Engineer: The target is a MarR family DNA-binding transcriptional regulator from Microbacteriaceae.

Target sequence: MGQESQADAVRQIEEALLTLRLGAGRGGPRPPWGDGPPPWAGGHGPGPLGARRRHDHEPHARGMHGGARIRLLEFLAGSSSGVGISEIAEAVEVDQPRASRLVADGAARGFVTRSVDPGDARKSVVTITDAGRQMLDTVRAGRTSAVTDALSGFTPDETALFAELLSRFAAAWPRPGR

Starting minibinder: SIRRDLIDLRILIMMLDARIDYLKEQIKKSGGEERKKLKKQLNAAMDIKFDLELIYADVLVEYLQ

This is the structural model for those sequences.
């Protein structure tokens, strides 16, 4: 059976979706009215939910990333050693006060630990805990399950073709700042 | 439902991202007191987005369990 081929295609689709999110900016494709708020938004707040339905925007795809806390945990899990607040701020794309709040949130929940750099007592070093790794695993499993469920009506050949086509599309998609 | 709450939160965060991008562009064109007012609005939007993302992360974990 194509069980390993299915898993490879699912991972390929997940990577392509992530690439599209990063290439299209933080929220996916740009709105058709340009970079500003919608003309009917009144200048400050979110638009009505009815207006959202007219844009064909899929908010569920953005939820697959899990926000700033998950980005922190992914960054720490991929780091071979502890990291400082400024590195976290850059990786998570927030300012240092917000990165410090994010680390405090993670520490309070037991997902990270903060200690003093042994080479420089003025620096914090942040590392992920086993509980943080379990949280990250839960979110990653949820993303895989969501992709797998979306593919439930696909044949294995359709899944493999879709994964390949989506990967090529994602690689060609315009990036922010071009 | 929890799924509906996740969708609503994602929509709100997406709209705040669009507003943040807009304010950043307006700040580039501004100066003086106008720029100060726009920076206050930008910081407020960023604070609200940050708080919503933490709420979203909590709701997401509940949904996946």
């Amino acid at each position: 059976m194509g069980q390993e081929s299915q898993a490879d295609a699912v991972r390929q689709i997940e990577e392509a979706l992530l690439t599209l999110r990063l290439g299209a900016g933080r929220g996916g494709p740009r709105p058709p009215w340009g970079d500003g708020p919608p003309p009917w938004a009144g200048g400050h707040g979110p638009g009505p939910l009815g207006a959202r339905r007219r844009h064909d925007h899929e908010p569920h795809a953005r939820g697959m990333h899990g926000g700033a806390r998950i980005r922190l945990l992914e960054f720490l899990a991929g780091s071979s050693s502890g990291v400082g607040i400024s590195e976290i701020a850059e990786a998570v794309e927030v300012d240092q006060p917000r990165a410090s709040r994010l680390v405090a949130d993670g520490a309070a929940r037991g997902f990270v630990t903060r200690s003093v750099d042994p080479g420089d007592a003025r620096k914090s070093v942040v590392t992920i805990t086993d509980a943080g790794r379990q949280m990250l695993d839960t979110v990653r499993a949820g993303r895989t399950s969501a992709v797998t469920d979306a593919l439930s009506g696909f044949t294995p050949d359709e899944t493999a073709l879709f994964a390949e086509l989506l990967s090529r599309f994602a690689a060609a998609w315009p990036r922010p700042g071009r | 439902s929890i799924r509906r709450d996740l969708i609503d939160l994602r929509i709100l965060i997406m709209m705040l991202d669009a507003r943040i991008d807009y304010l950043k562009e307006q700040i580039k064109k501004s100066g003086g007191e106008e720029r100060k007012k726009l920076k206050k609005q930008l910081n407020a939007a960023m604070d609200i987005k940050f708080d919503l993302e933490l709420i979203y992360a909590d709701v997401l974990v509940e949904y996946l369990q």

Analyst: All structures and binding effects here are computed predictions, not experimental findings.

Engineer: What does R19Y do in the binder's first helix?

Analyst: It is predicted to be neutral. R19 has no lasting contact, while the tyrosine lies against target P38, W40 and A41. The binder repositions and its M15 meets target W33, yet these additions bring no evident benefit. The starting design remains the running best.

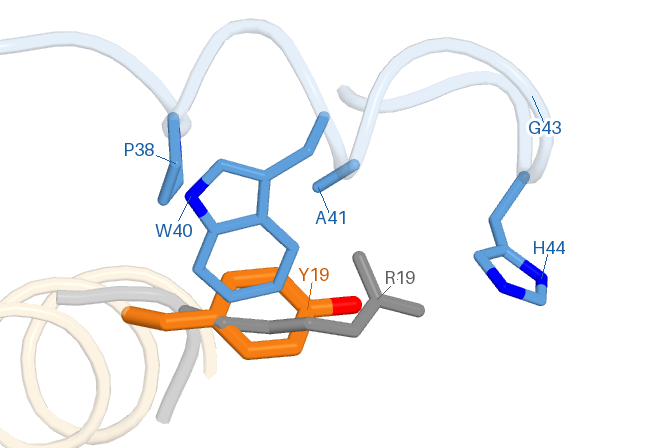
R19Y near target P38, W40 and A41, with the old side chain gray, the new one orange and target residues blue. These views use one predicted model apiece and draw its polar contacts as dashes; the text goes by what most predictions agree on, which may be fewer bonds.

Engineer: How about D8G/M46I?

Analyst: The pair underperforms in silico, leaving no reliable placement for the binder. D8, in the first helix, has no stable contact, while M46, in the second, rests against target R98. Glycine and β-branched isoleucine both tend to favor helices less than methionine does, but either mutation could be responsible.

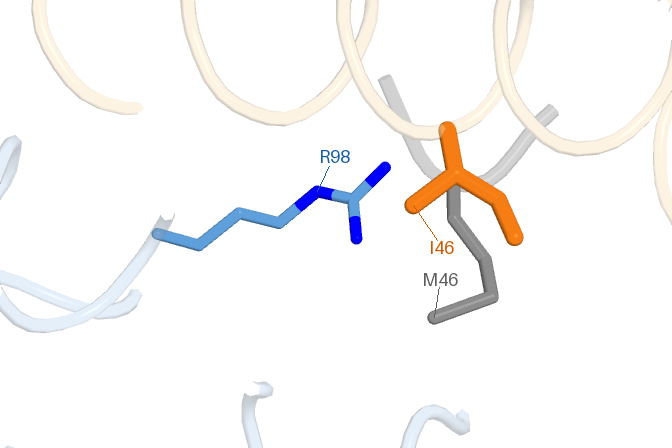
M46I beside target R98.

Engineer: And M46F alone?

Analyst: It is predicted to weaken binding, again without a trustworthy bound structure. Flexible methionine may fit along target R98 in a way that a rigid ring, or a branched isoleucine, cannot.

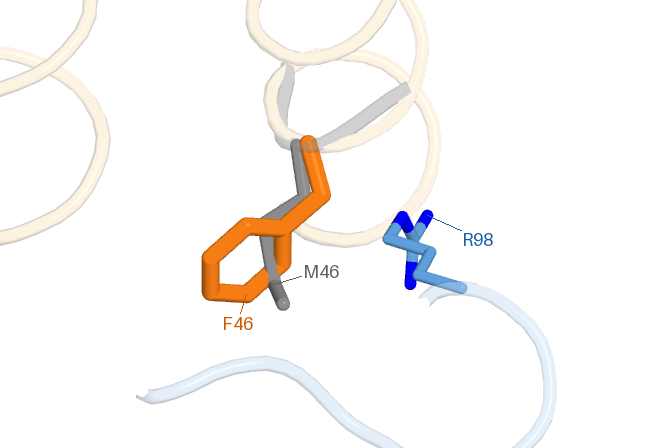
M46F beside target R98, with the variant overlaid on the earlier design's pose.

Engineer: What happens with Y22R/L60Y?

Analyst: That is a predicted loss, and the binding arrangement becomes uncertain. Originally, binder Y22 touches target G36 and P37, and binder L60 touches target V139. Both nonpolar contacts receive more polar side chains, so I cannot single one out.

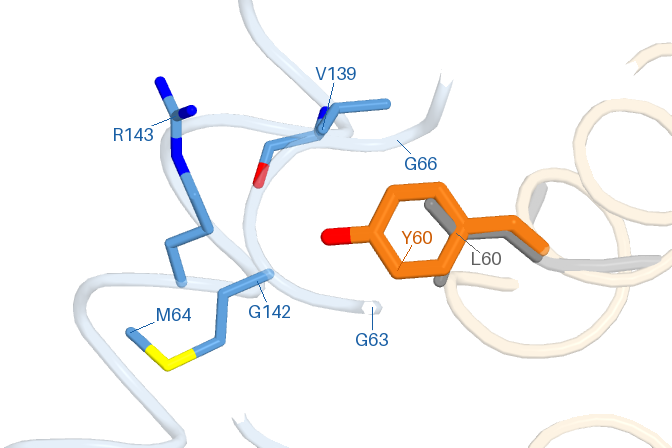
L60Y near target G63, G66 and V139, with the variant superimposed on the earlier design's pose.

Engineer: What about L60F?

Analyst: This is expected to hurt, and no dependable complex emerges. Phenylalanine is still hydrophobic, which suggests that the space by target V139 suits leucine's shape better than an aromatic ring. That would fit the tyrosine result too.

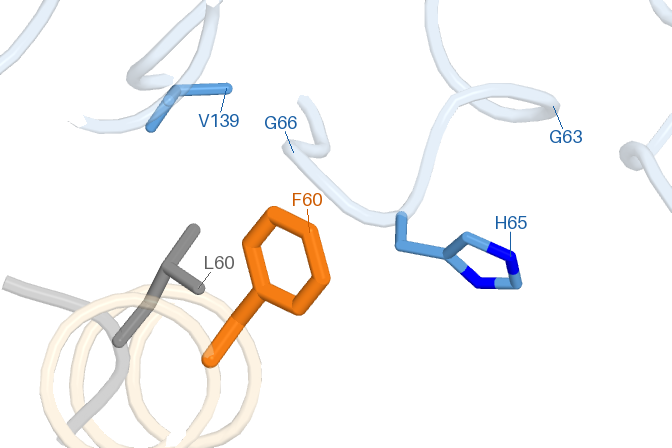
L60F near target G63, H65, G66 and V139.

Engineer: Y56F removes just a hydroxyl. What follows?

Analyst: The mutation is predicted to be deleterious. Binder Y56 hydrogen-bonds to the backbone of target G63 and leans on G66, both in a loop. With phenylalanine the binder cannot be placed reliably, so the hydroxyl probably helps anchor it there.

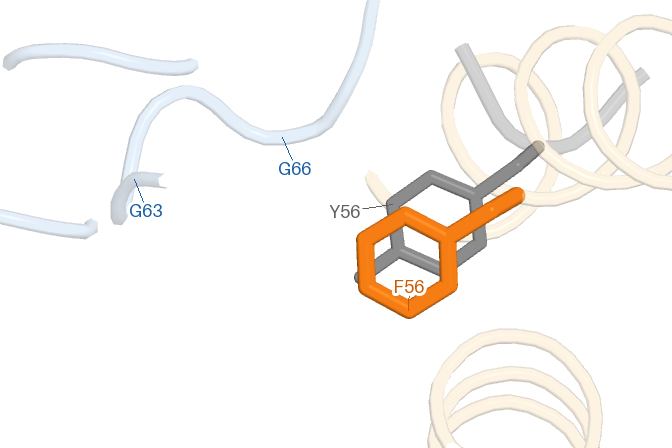
Y56F beside target G63 and G66.

Engineer: How does R10E/Y22H fare?

Analyst: It performs about the same in silico, so it is not kept. Binder position 10 only grazes target P59 and G63 with either charge. The binder shifts, and histidine lacks the tyrosine's contact with target G36 and P37, which therefore looks dispensable.

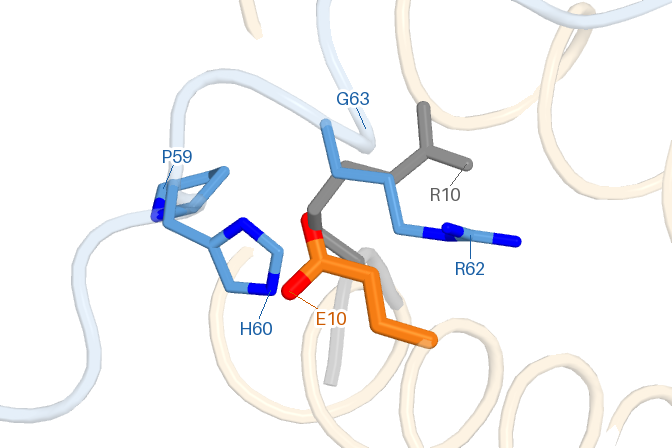
R10E near target P59, H60, R62 and G63.

Engineer: And N43Y, in the second helix?

Analyst: Binding is predicted to weaken. Binder N43 hydrogen-bonds to target R98, including through backbone, whereas the variant has no well-defined bound position. A bulky ring may be unable to reproduce that close polar fit.

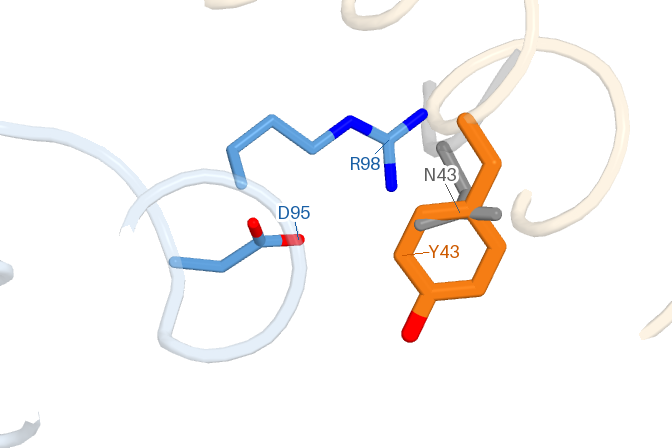
N43Y near target D95 and R98.

Engineer: What do the smaller side chains of L12A/M15V do?

Analyst: They make no appreciable predicted difference and are not adopted. Binder position 12 has no persistent contact either way, and valine loses the methionine's faint touch on target P46. The binder moves, and its Y56 leaves target G66, apparently at little cost.

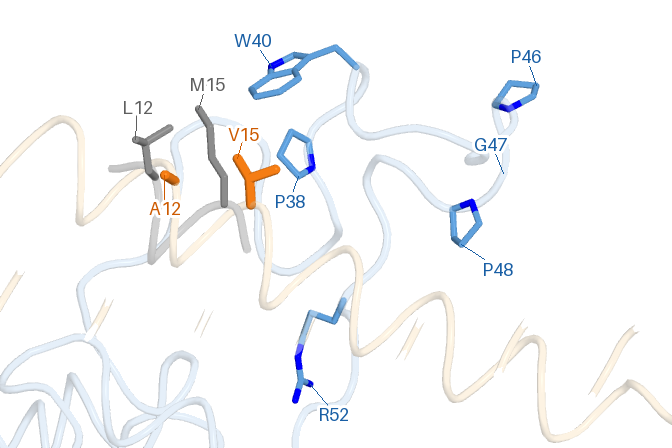
L12A/M15V near target P38, W40, P46 and R52.

Engineer: How about D47E/K49Q?

Analyst: Together they are expected to hurt, and the complex is no longer modelled convincingly. Binder D47 forms a salt bridge with target R98, while K49 has no steady partner. Glutamate's extra length might misplace the charge, but the effect of losing the lysine is not separated out.

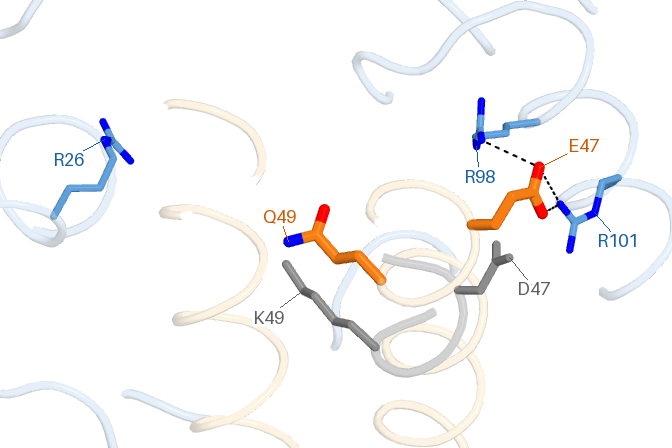
D47E/K49Q near target R26, R98 and R101.

Engineer: What comes of R10Q/F50M?

Analyst: It is a predicted gain and becomes the running best. Binder position 10 still only brushes target P59 and G63. F50 lies against target R98, R101 and L102, and methionine keeps the arginine contacts. As the binder resettles, its R3 forms a salt bridge with target E58, and its D47 gains a backbone hydrogen bond with target R101. Methionine's flexibility may allow better seating, though neither mutation is tested alone.

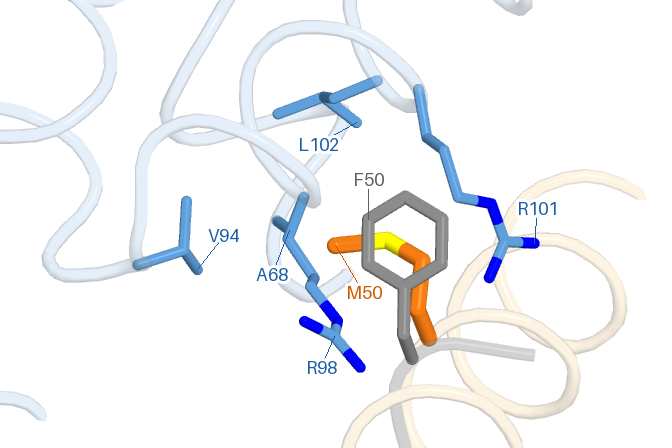
F50M among target A68, V94, R98, R101 and L102.

Engineer: On that background, what does N43D/L54I do?

Analyst: It underperforms the running best in silico. Binder N43's hydrogen bond to target R98 gives way to a salt bridge and a backbone hydrogen bond. Isoleucine, like leucine, contacts target D105, and the binder shifts. These contacts do not explain the loss.

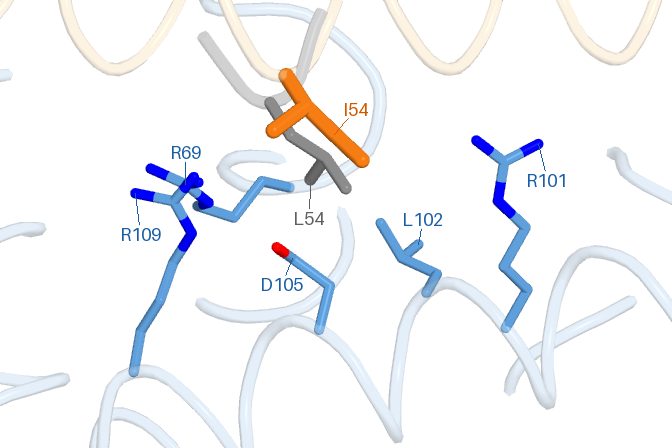
L54I near target R69, L102, D105 and R109.

Engineer: And A57D, in the second helix?

Analyst: It is predicted to strengthen binding greatly and joins R10Q/F50M in the running best. Alanine simply rests against target R69. Aspartate nestles against target G67, R69 and I70 and hydrogen-bonds to the backbone of G67, A68, R69 and I70. A target helix begins here, and a helix's first turn has free backbone NH groups and a partial positive charge, so the carboxylate probably caps it. The binder also adjusts, and its E53 gains contact with target G67 and a salt bridge with R71.

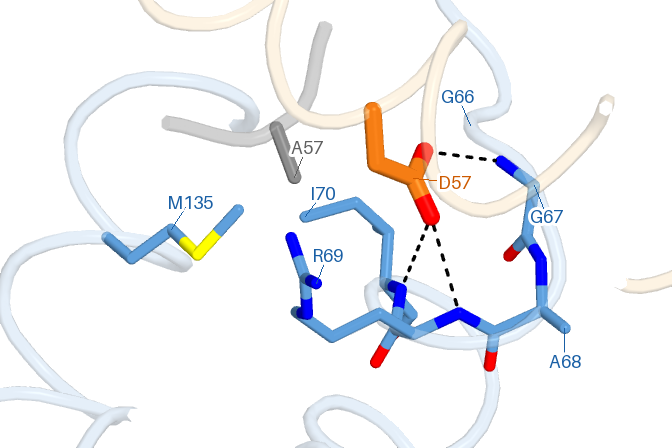
A57D beside target G67, A68, R69 and I70.

Engineer: What about Y63N?

Analyst: It is predicted to be neutral and is not carried forward. The binder moves, but neither side chain near its C-terminus engages the target consistently.

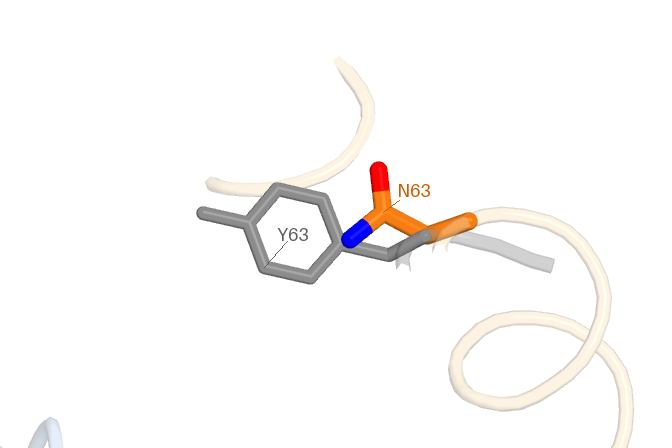
Y63N, with the old binder overlaid on the new pose and no target residue close enough to draw.

Engineer: D47N removes a charge. How does it fare?

Analyst: There is no clear predicted gain or loss, so aspartate stays. Its salt bridges with target R98 and R101 become hydrogen bonds in a shifted complex, alongside a backbone hydrogen bond with R101. Reach may matter more than charge here, consistent with the earlier design containing the longer glutamate.

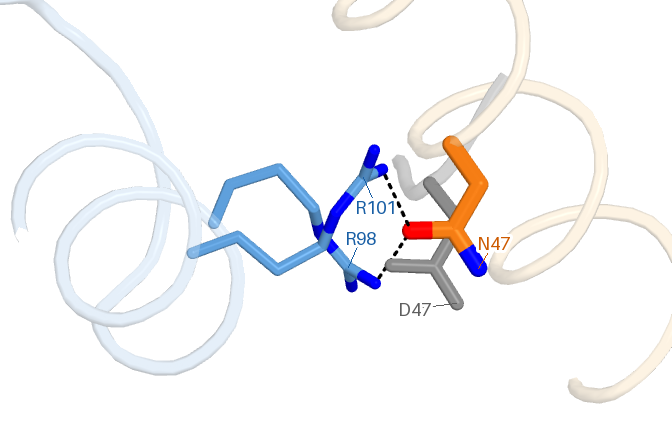
D47N beside target R98 and R101.

Engineer: And the charge reversal R3D?

Analyst: Predicted binding is essentially unchanged, and arginine stays. In the running best, binder R3 no longer holds its salt bridge, and aspartate finds no partner either. Binder L60 picks up a contact with target G63, to no evident advantage.

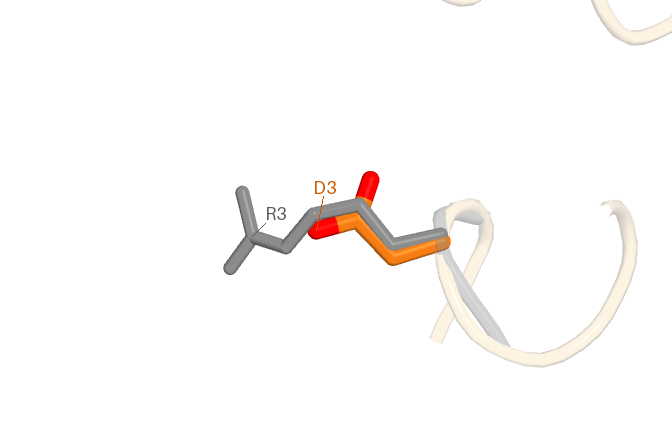
R3D, with the old binder superimposed on the new pose and no target residue within drawing range.

Engineer: What does L54V do?

Analyst: It is level with the running best in silico and is not kept. Leucine sits against target R69 and D105, while valine only skims those and L102. Binder N43 gains a backbone hydrogen bond with target R98. Close packing at position 54 seems inessential, though this does not settle isoleucine's part in the earlier pair.

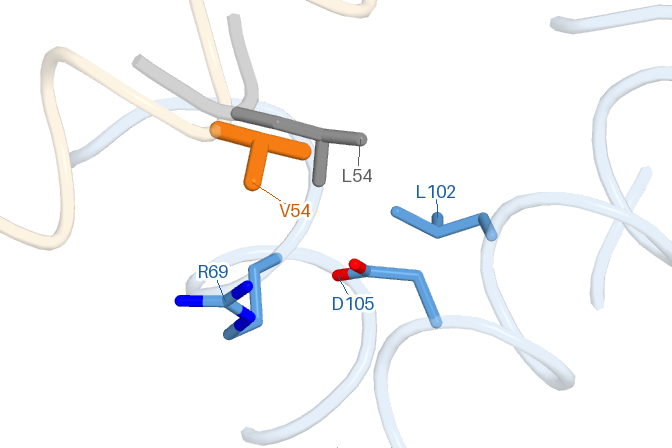
L54V near target R69, L102 and D105.

Engineer: How about D58E?

Analyst: It is expected neither to help nor to hurt, so aspartate remains. Both acids form salt bridges with target R69 and R109, whose long side chains can presumably accommodate either. The binder shifts, and its L54 loses contact with target D105.

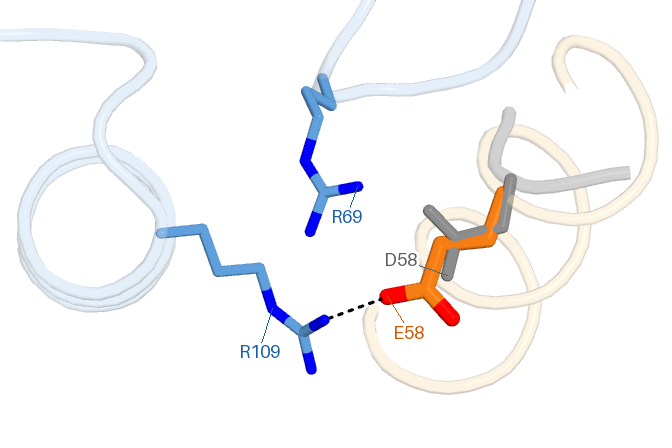
D58E beside target R69 and R109.

Engineer: Which design is best overall?

Analyst: The one carrying R10Q/F50M/A57D. It far outperforms the start in silico, and its interface is modelled with confidence.

Final sequence: SIRRDLIDLQILIMMLDARIDYLKEQIKKSGGEERKKLKKQLNAAMDIKMDLELIYDDVLVEYLQ

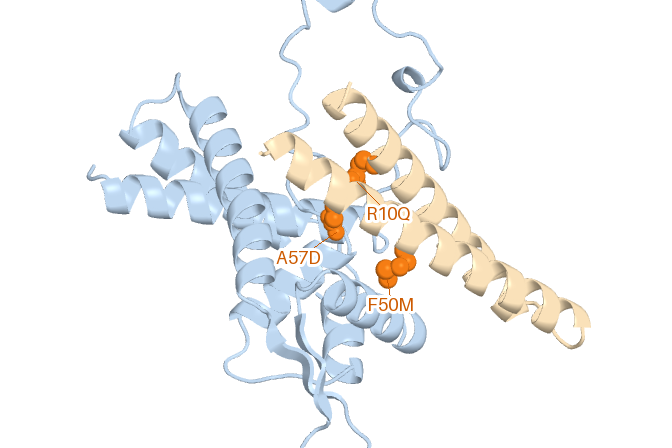
The final complex, with the target pale blue, the binder pale orange and side chains that differ from the start shown as orange spheres.

Engineer: So what does this target want from a binder?

Analyst: The predictions favor an interface carried by the binder's second helix. The strongest lesson is aspartate at position 57, facing the target backbone from G67 to I70. Nearby, binder E53 pairs with target R71, and binder Y56 offers its hydroxyl to target G63.

The target's arginines suit acidic or polar partners: binder N43 for R98, D47 or asparagine for R98 and R101, D51 for R101, and either acid at 58 for R69 and R109. Flexible binder M46 and M50 lie along target R98, although M50's benefit is seen only together with R10Q. Binder L60, V61 and L64 provide aliphatic contacts with target M135, T138 and V139, and position 54 tolerates leucine or valine. The roles of D51, E53, V61 and L64 rest on modelled contacts alone.

The predictions argue against aromatic replacements at binder positions 43, 46 and 60, and against removing the Y56 hydroxyl. They also disfavor D47E/K49Q and N43D/L54I as pairs, and show no reward for the extra first-helix contacts that R19Y brings.